# Nanobody variants against a thioredoxin-like fold domain-containing protein

Target, a thioredoxin-like fold domain-containing protein: MKIEILGPGCPNCEKLEEETKKAIEDLELKDIEVTKVDDPAEIAGKGVMNTPALAIDGEVKFSGRGP

Starting nanobody, numbered sequentially along the chain: QVQLVESGGGLVQAGGSLRLSCAASGNIYSIKEMGWYRQTPGSQRELVATIKDVYNNGAGNTNYVDSVKGRFTISGDNAKNTVYLQMSSLKPEDTAVYYCNLWNYKDGGHYATLYWGQGTQVTVSS

Computed backbone of the complex, before any changes:
């Protein structure tokens, strides 16, 4: 499973990344890769404008305000 | 809403020059980064140049893809929310649709929205 955090590194982008990693650790999930995507071309290729956004296995789950 | 309008594209012979402009308008809160990207059919958009800290009136932190270093110059005019790309020594491989983008930060900088222009065609003939 690959989780991508999409955004330019705004404070809520970093908060989303931290919360995602904490949830994985708290749930003891294995074989999960969390990566940051800050390249505007890659973000646009996923159809995203509003950040932070989150994708799981290439599918955008939300865009804009974080959890 | 933010709108970006590119201009300055066209047909030019190899070795020639063009100057692209990108003007931003609308609900602009805080722009920290603007850039130029280019795309050929069937490919993803690729980086050409970026400028950060536009508040320094074109003296901002610039970055270029290696293939355009020494030939292209990005600059900004913060008072007009405008970024420029001066292209010199143009080559046929520079032929592409050129897009500008910006990150508009809002809610005290906690969120960012990525905006793109509609693109301007640059065609460099042999």

All structures and binding effects below were computed by a prediction model, and none was measured.

## His110→Ser

His110, in the binder's CDR3 loop, packed on the target's Pro11 and shared a backbone hydrogen bond with its Asn12. The predicted affinity with serine roughly equalled that of the starting design, and the swap was not kept. Ser110 lost the Pro11 contact but retained the backbone bond, suggesting that the histidine ring had contributed little.

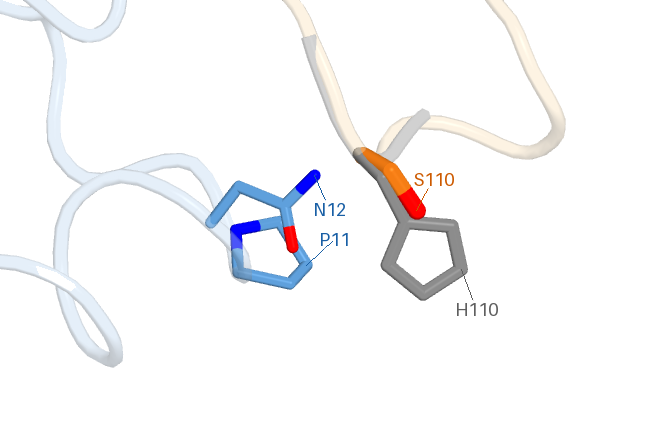
His110→Ser beside Pro11 and Asn12, with the old side chain in gray, the new one in orange and the target's residues in blue. The close-ups each come from a single predicted structure, whose polar contacts are dashed; the text counts only contacts that most of the models share.

## Leu114→Phe/Tyr115→Ala

In CDR3, Leu114 lay against the target's Pro40, Ile43 and Met49 and hydrogen-bonded to Met49 through the backbone, while Tyr115 also rested on Met49. Given these swaps, the model expected greatly diminished binding. It could not place the variant with confidence. Phenylalanine may have crowded the leucine's site, or alanine may have left Met49 uncovered.

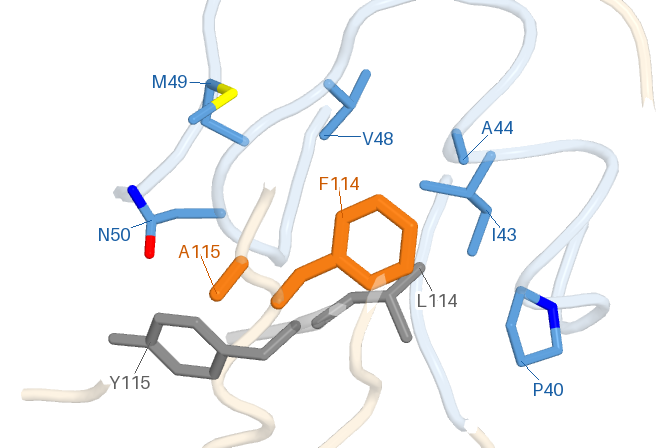
Leu114→Phe/Tyr115→Ala near the target's Pro40, Ile43 and Met49.

## Asp107→Leu/Tyr111→Thr

Asp107 in CDR3 had no consistent contact with the target. Nearby Tyr111 hydrogen-bonded to the target's Asn12 and packed on Asn12, Pro52 and Arg65. Modeling suggested that, with both swaps, the binder lost affinity. No reliable pose emerged. Threonine may have been too short to reach Asn12, though replacing a charged residue with leucine could also have disturbed the loop.

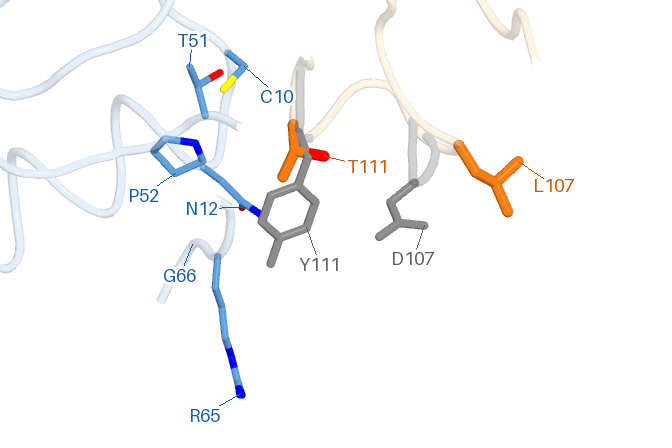
Asp107→Leu/Tyr111→Thr, shown with the target's Asn12, Pro52 and Arg65.

## Ala112→Tyr/Leu114→Phe

The binder's Ala112 sat on the target's Pro8, its backbone hydrogen-bonded to Thr51, and Leu114 covered the target's Pro40, Ile43 and Met49. Here the pair of swaps lowered predicted binding. The binding mode became uncertain. Both positions held their backbone close to the target, so there was plausibly too little room for an aromatic ring at one or both.

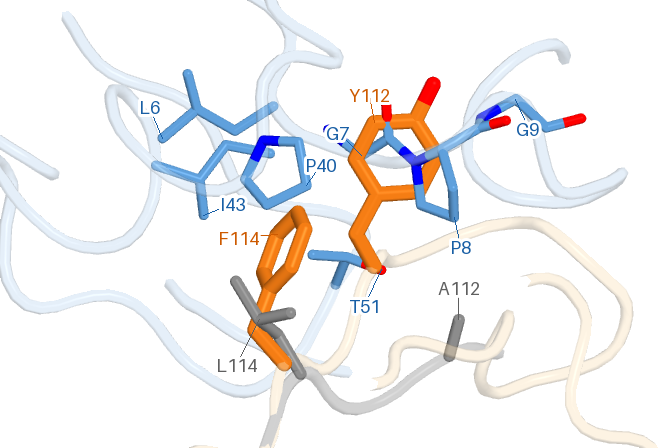
Ala112→Tyr/Leu114→Phe laid onto the earlier design's pose, near the target's Pro8, Pro40, Ile43 and Thr51.

## Asn101→Arg

Asn101, at the base of CDR3, only grazed the target's Pro40. From what the model said, arginine likely diminished binding by a large margin. The model found no convincing arrangement for the complex. A long, charged side chain may have been hard to accommodate beside the nonpolar proline, where the binder's Tyr37, Trp103 and Trp116 already packed.

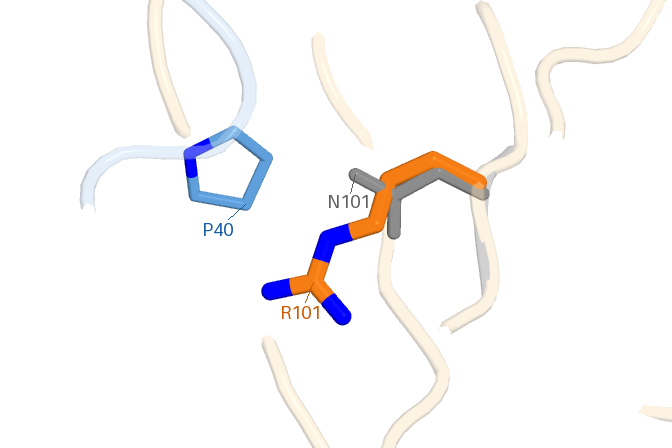
Asn101→Arg laid onto the earlier design's pose, beside the target's Pro40.

## Tyr105→Val/Gly109→Leu

In CDR3, Tyr105 packed on the target's Pro8, and Gly109 brushed its Cys10 and Pro11. As a result of the two swaps, predicted affinity was lost relative to the starting design. Leu109 reached Pro11 and the binder's Lys32 settled against Pro8, but Val105 made no lasting contact. The new packing apparently did not compensate for losing the tyrosine ring, the glycine's flexibility, or both.

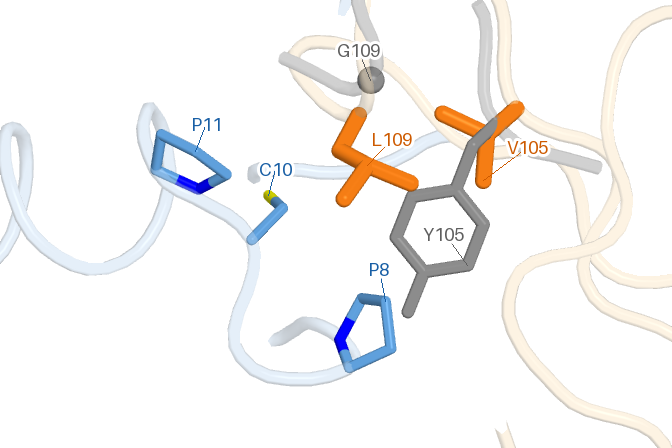
Tyr105→Val/Gly109→Leu near the target's Pro8, Cys10 and Pro11.

## Asn101→His/Tyr111→Asn

The binder's Asn101 lay at the edge of the target's Pro40, and Tyr111 spanned the target's Asn12, Pro52 and Arg65. The predicted affinity conferred by these swaps exceeded that of the starting design, and the variant became the best design so far.

His101 packed on Pro40, and the framework residue Tyr37 gained a hydrogen bond to the target's Asp39. Asn111 gave up the tyrosine's packing but still hydrogen-bonded to Asn12. A compact ring may have suited Pro40 better than arginine had, and an amide seemed sufficient for Asn12. Neither swap was tested alone, so the credit could not be divided.

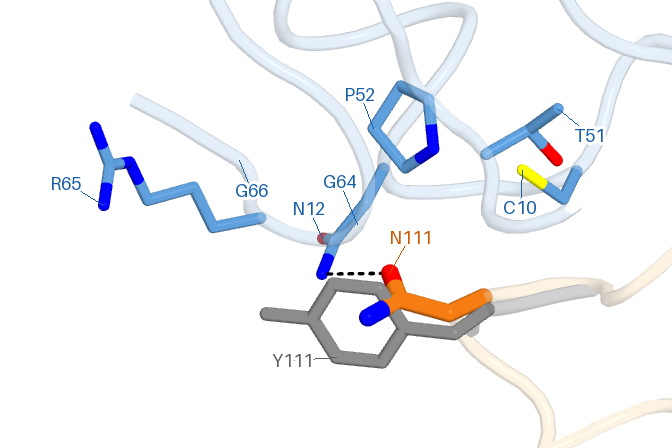
Tyr111→Asn, shown with the target's Asn12, Pro52 and Arg65.

## Tyr115→Phe

The binder's Tyr115 rested on the target's Met49. Given phenylalanine there, the model expected essentially unaltered binding, and tyrosine was retained. Phe115 packed on Met49 too. Aromatic rings pair well with methionine, and the hydroxyl appeared dispensable.

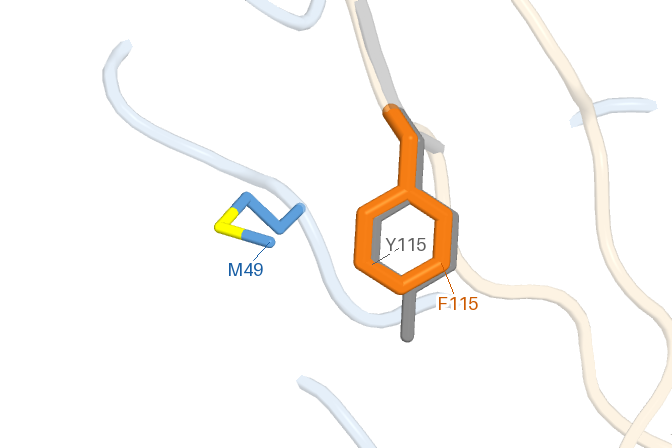
Tyr115→Phe beside the target's Met49.

## His110→Met

The binder's His110 touched the target's Pro11 and was tied to its Asn12 by a backbone hydrogen bond. Modeling suggested that, upon the change to methionine, the binder gained affinity, and this swap was carried forward with His101 and Asn111.

Met110 kept the backbone bond and packed on both Pro11 and Asn12, while the binder's Tyr105 picked up a contact with the target's Cys10. The flexible, nonpolar chain probably followed this helical surface more closely than histidine or the short serine could.

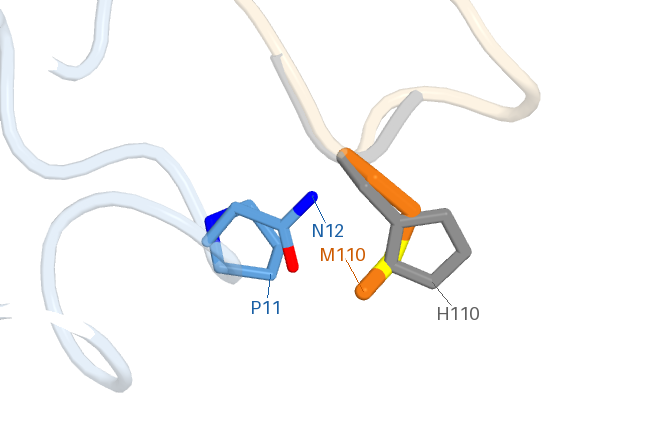
His110→Met beside the target's Pro11 and Asn12.

## Thr113→Leu

Thr113 in CDR3 packed on the target's Met49 and hydrogen-bonded to its Asn50. Here leucine kept predicted binding about steady, and it was not adopted. Leu113 lost both interactions and packed on Asn50 instead. That packing may have offset the losses, so the hydrogen bond did not look essential.

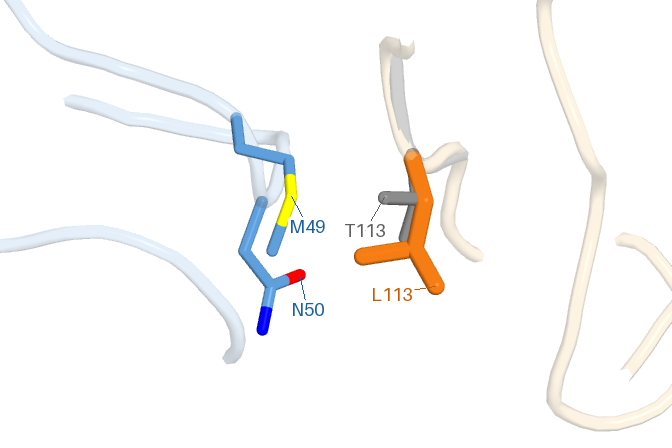
Thr113→Leu beside the target's Met49 and Asn50.

## Tyr105→His

The binder's Tyr105 now lay across the target's Pro8 and Cys10. From what the model said, histidine likely weakened binding relative to the best design so far. His105 only skimmed those residues. Its smaller, more polar ring presumably covered this nonpolar patch less well.

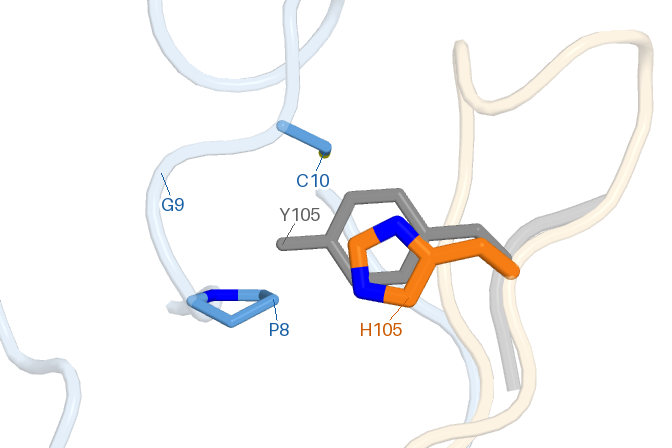
Tyr105→His near the target's Pro8, Gly9 and Cys10.

## Met110→Phe

The binder's Met110 packed on the target's Pro11 and Asn12, with a backbone hydrogen bond to the latter. As a result of the swap to phenylalanine, the binder lost predicted affinity. Phe110 made the same contacts, so these did not explain the drop. Taken with the histidine result, it hinted that a rigid ring fitted less well than a flexible chain.

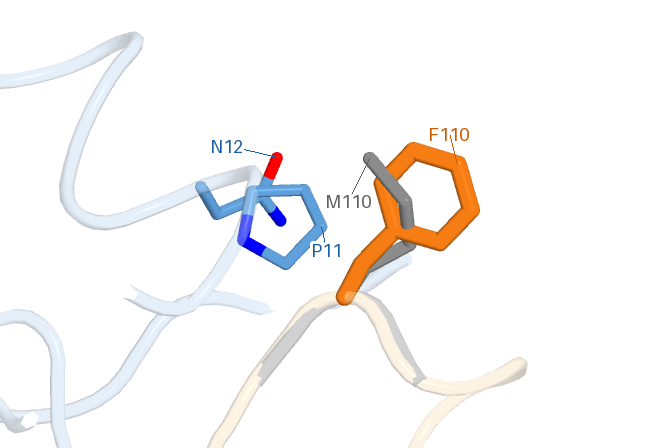
Met110→Phe beside the target's Pro11 and Asn12.

## Leu114→Tyr/Tyr115→Asp

The binder's Leu114 packed on the target's Pro40 and Ile43 and kept its backbone bond to Met49, the residue on which Tyr115 rested. The predicted affinity with these swaps trailed far behind that of the best design so far. No dependable pose was obtained. Tyrosine may have been too large for the leucine's site, and a charged aspartate would be a poor partner for methionine. Either could have accounted for the loss.

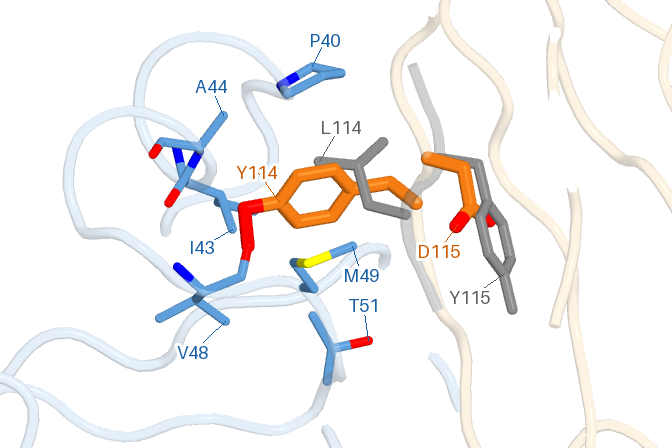
Leu114→Tyr/Tyr115→Asp near the target's Pro40, Ile43 and Met49.

## Ala112→Leu/Leu114→Tyr

The binder's Ala112 and Leu114 formed backbone hydrogen bonds with the target's Thr51 and Met49, their side chains meeting Pro8 and the Pro40/Ile43 patch, respectively. Given both swaps, the model expected sharply diminished binding. It again failed to settle on a pose. Extra bulk may have pushed this stretch of CDR3 too far from the target loop for the backbones to pair.

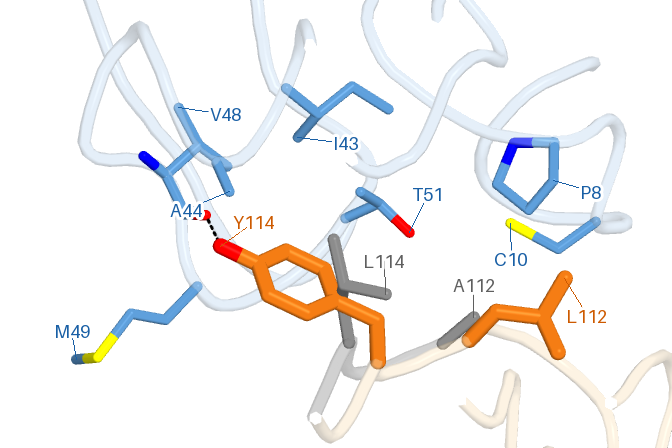
Ala112→Leu/Leu114→Tyr near the target's Pro8, Ile43, Met49 and Thr51.

## Tyr105→Arg/Gly109→Ile

The binder's Tyr105 covered the target's Pro8 and Cys10, and Gly109 made slight contact with its Pro11. Modeling suggested that, upon these swaps, the binder lost affinity. Arg105 had no stable contact, Ile109 merely grazed Cys10 and Pro11, and the binder's Lys32 again met Pro8. The loss was consistent with a need for the tyrosine ring, though isoleucine may also have stiffened the loop unfavorably.

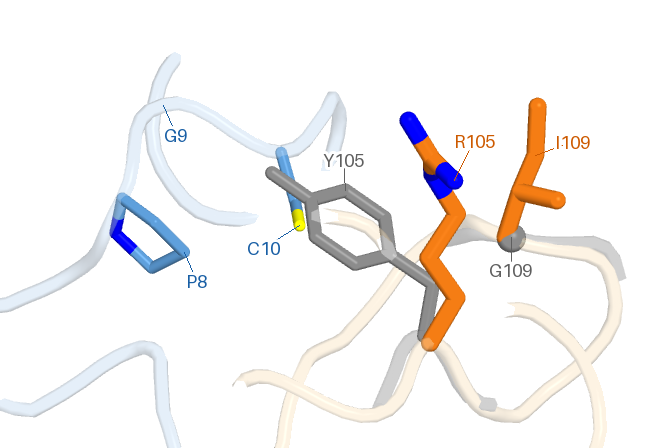
Tyr105→Arg/Gly109→Ile near the target's Pro8, Gly9 and Cys10.

## Trp103→Arg

Trp103 in CDR3 packed on the target's Pro8, Ile43 and Thr51. Here arginine lowered predicted binding severely. Arg103 touched Pro8 and Pro40, and the binder's Leu114 took up contact with Thr51. Elsewhere, Tyr37 lost its hydrogen bond to the target's Asp39, and Tyr105 no longer packed on Pro8. The broad indole ring had probably both filled a largely nonpolar site and positioned its neighbors, which a slender, charged chain could not do.

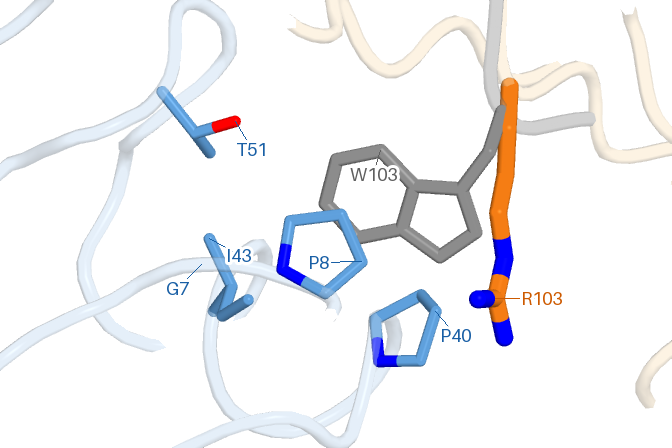
Trp103→Arg among the target's Pro8, Pro40, Ile43 and Thr51.

## Met110→Ser/Leu114→Trp

The binder's Met110 lay over the target's Pro11 and Asn12, and Leu114 over its Pro40 and Ile43. From what the model said, these swaps likely reduced binding greatly. The variant's placement was unreliable. Serine had earlier matched histidine, so it probably forfeited methionine's advantage. Tryptophan may have added a steric penalty, in line with the other variants carrying a ring at 114, although none of those rings was tested alone.

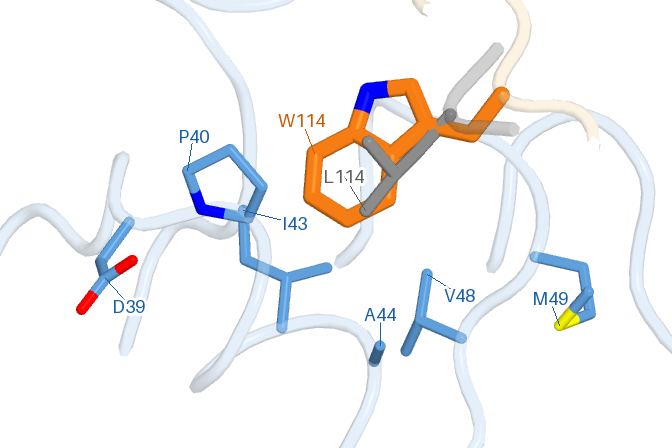
Leu114→Trp near the target's Pro40, Ile43 and Met49.

## Tyr105→Val/Thr113→Leu

The binder's Tyr105 packed on the target's Pro8 and Cys10, while Thr113 touched its Met49 and hydrogen-bonded to Asn50. As a result of these swaps, a large amount of predicted affinity was lost. Val105 made no persistent contact, Leu113 packed on Asn50, and the binder's Asn111 gained a hydrogen bond to the backbone of the target's Thr51. Since Leu113 alone had been about neutral, removing the tyrosine was the likelier cause, though the swaps may have compounded each other.

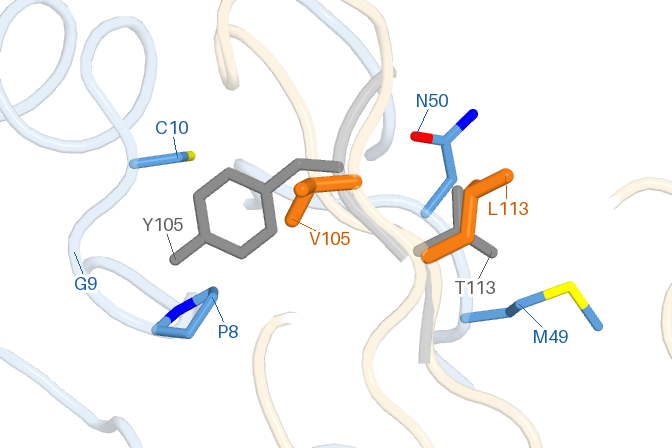
Tyr105→Val/Thr113→Leu near the target's Pro8, Cys10, Met49 and Asn50.

## Final design

The best design overall carried Asn101→His/His110→Met/Tyr111→Asn. It was predicted to bind far better than the starting nanobody, with moderate confidence in the modelled interface.

Final sequence: QVQLVESGGGLVQAGGSLRLSCAASGNIYSIKEMGWYRQTPGSQRELVATIKDVYNNGAGNTNYVDSVKGRFTISGDNAKNTVYLQMSSLKPEDTAVYYCHLWNYKDGGMNATLYWGQGTQVTVSS

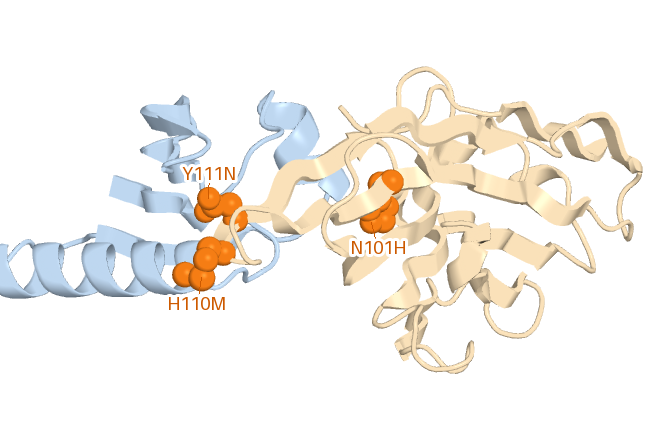
The whole final complex, with the target in pale blue, the binder in pale orange and the side chains that differ from the start as orange spheres.

## What the predictions favored against this target

The predictions favored a CDR3 whose backbone paired with the target, through binder positions 110, 112 and 114 meeting Asn12, Thr51 and Met49. Along that stretch they preferred flexible methionine at 110, and the best design kept a small alanine at 112 and leucine at 114. Position 113 accepted threonine or leucine, and 115 accepted tyrosine or phenylalanine against the target's Met49.

The target's nonpolar surface was best served by large aromatic side chains, with Trp103 on its Pro8, Ile43 and Thr51, and Tyr105 on its Pro8 and Cys10. Framework residues Tyr37 and Trp116, which were never varied, covered the target's helix around Pro40 and Ala41. His101 on Pro40 and Asn111 hydrogen-bonded to Asn12 were favored as a pair.

The predictions argued against arginine at 101 or 103, histidine at 105 and phenylalanine at 110. On the weaker evidence of combined swaps, they also disfavored valine or arginine at 105, bulky residues at 109 or 112, aromatic rings at 114, alanine or aspartate at 115, and Leu107 together with Thr111.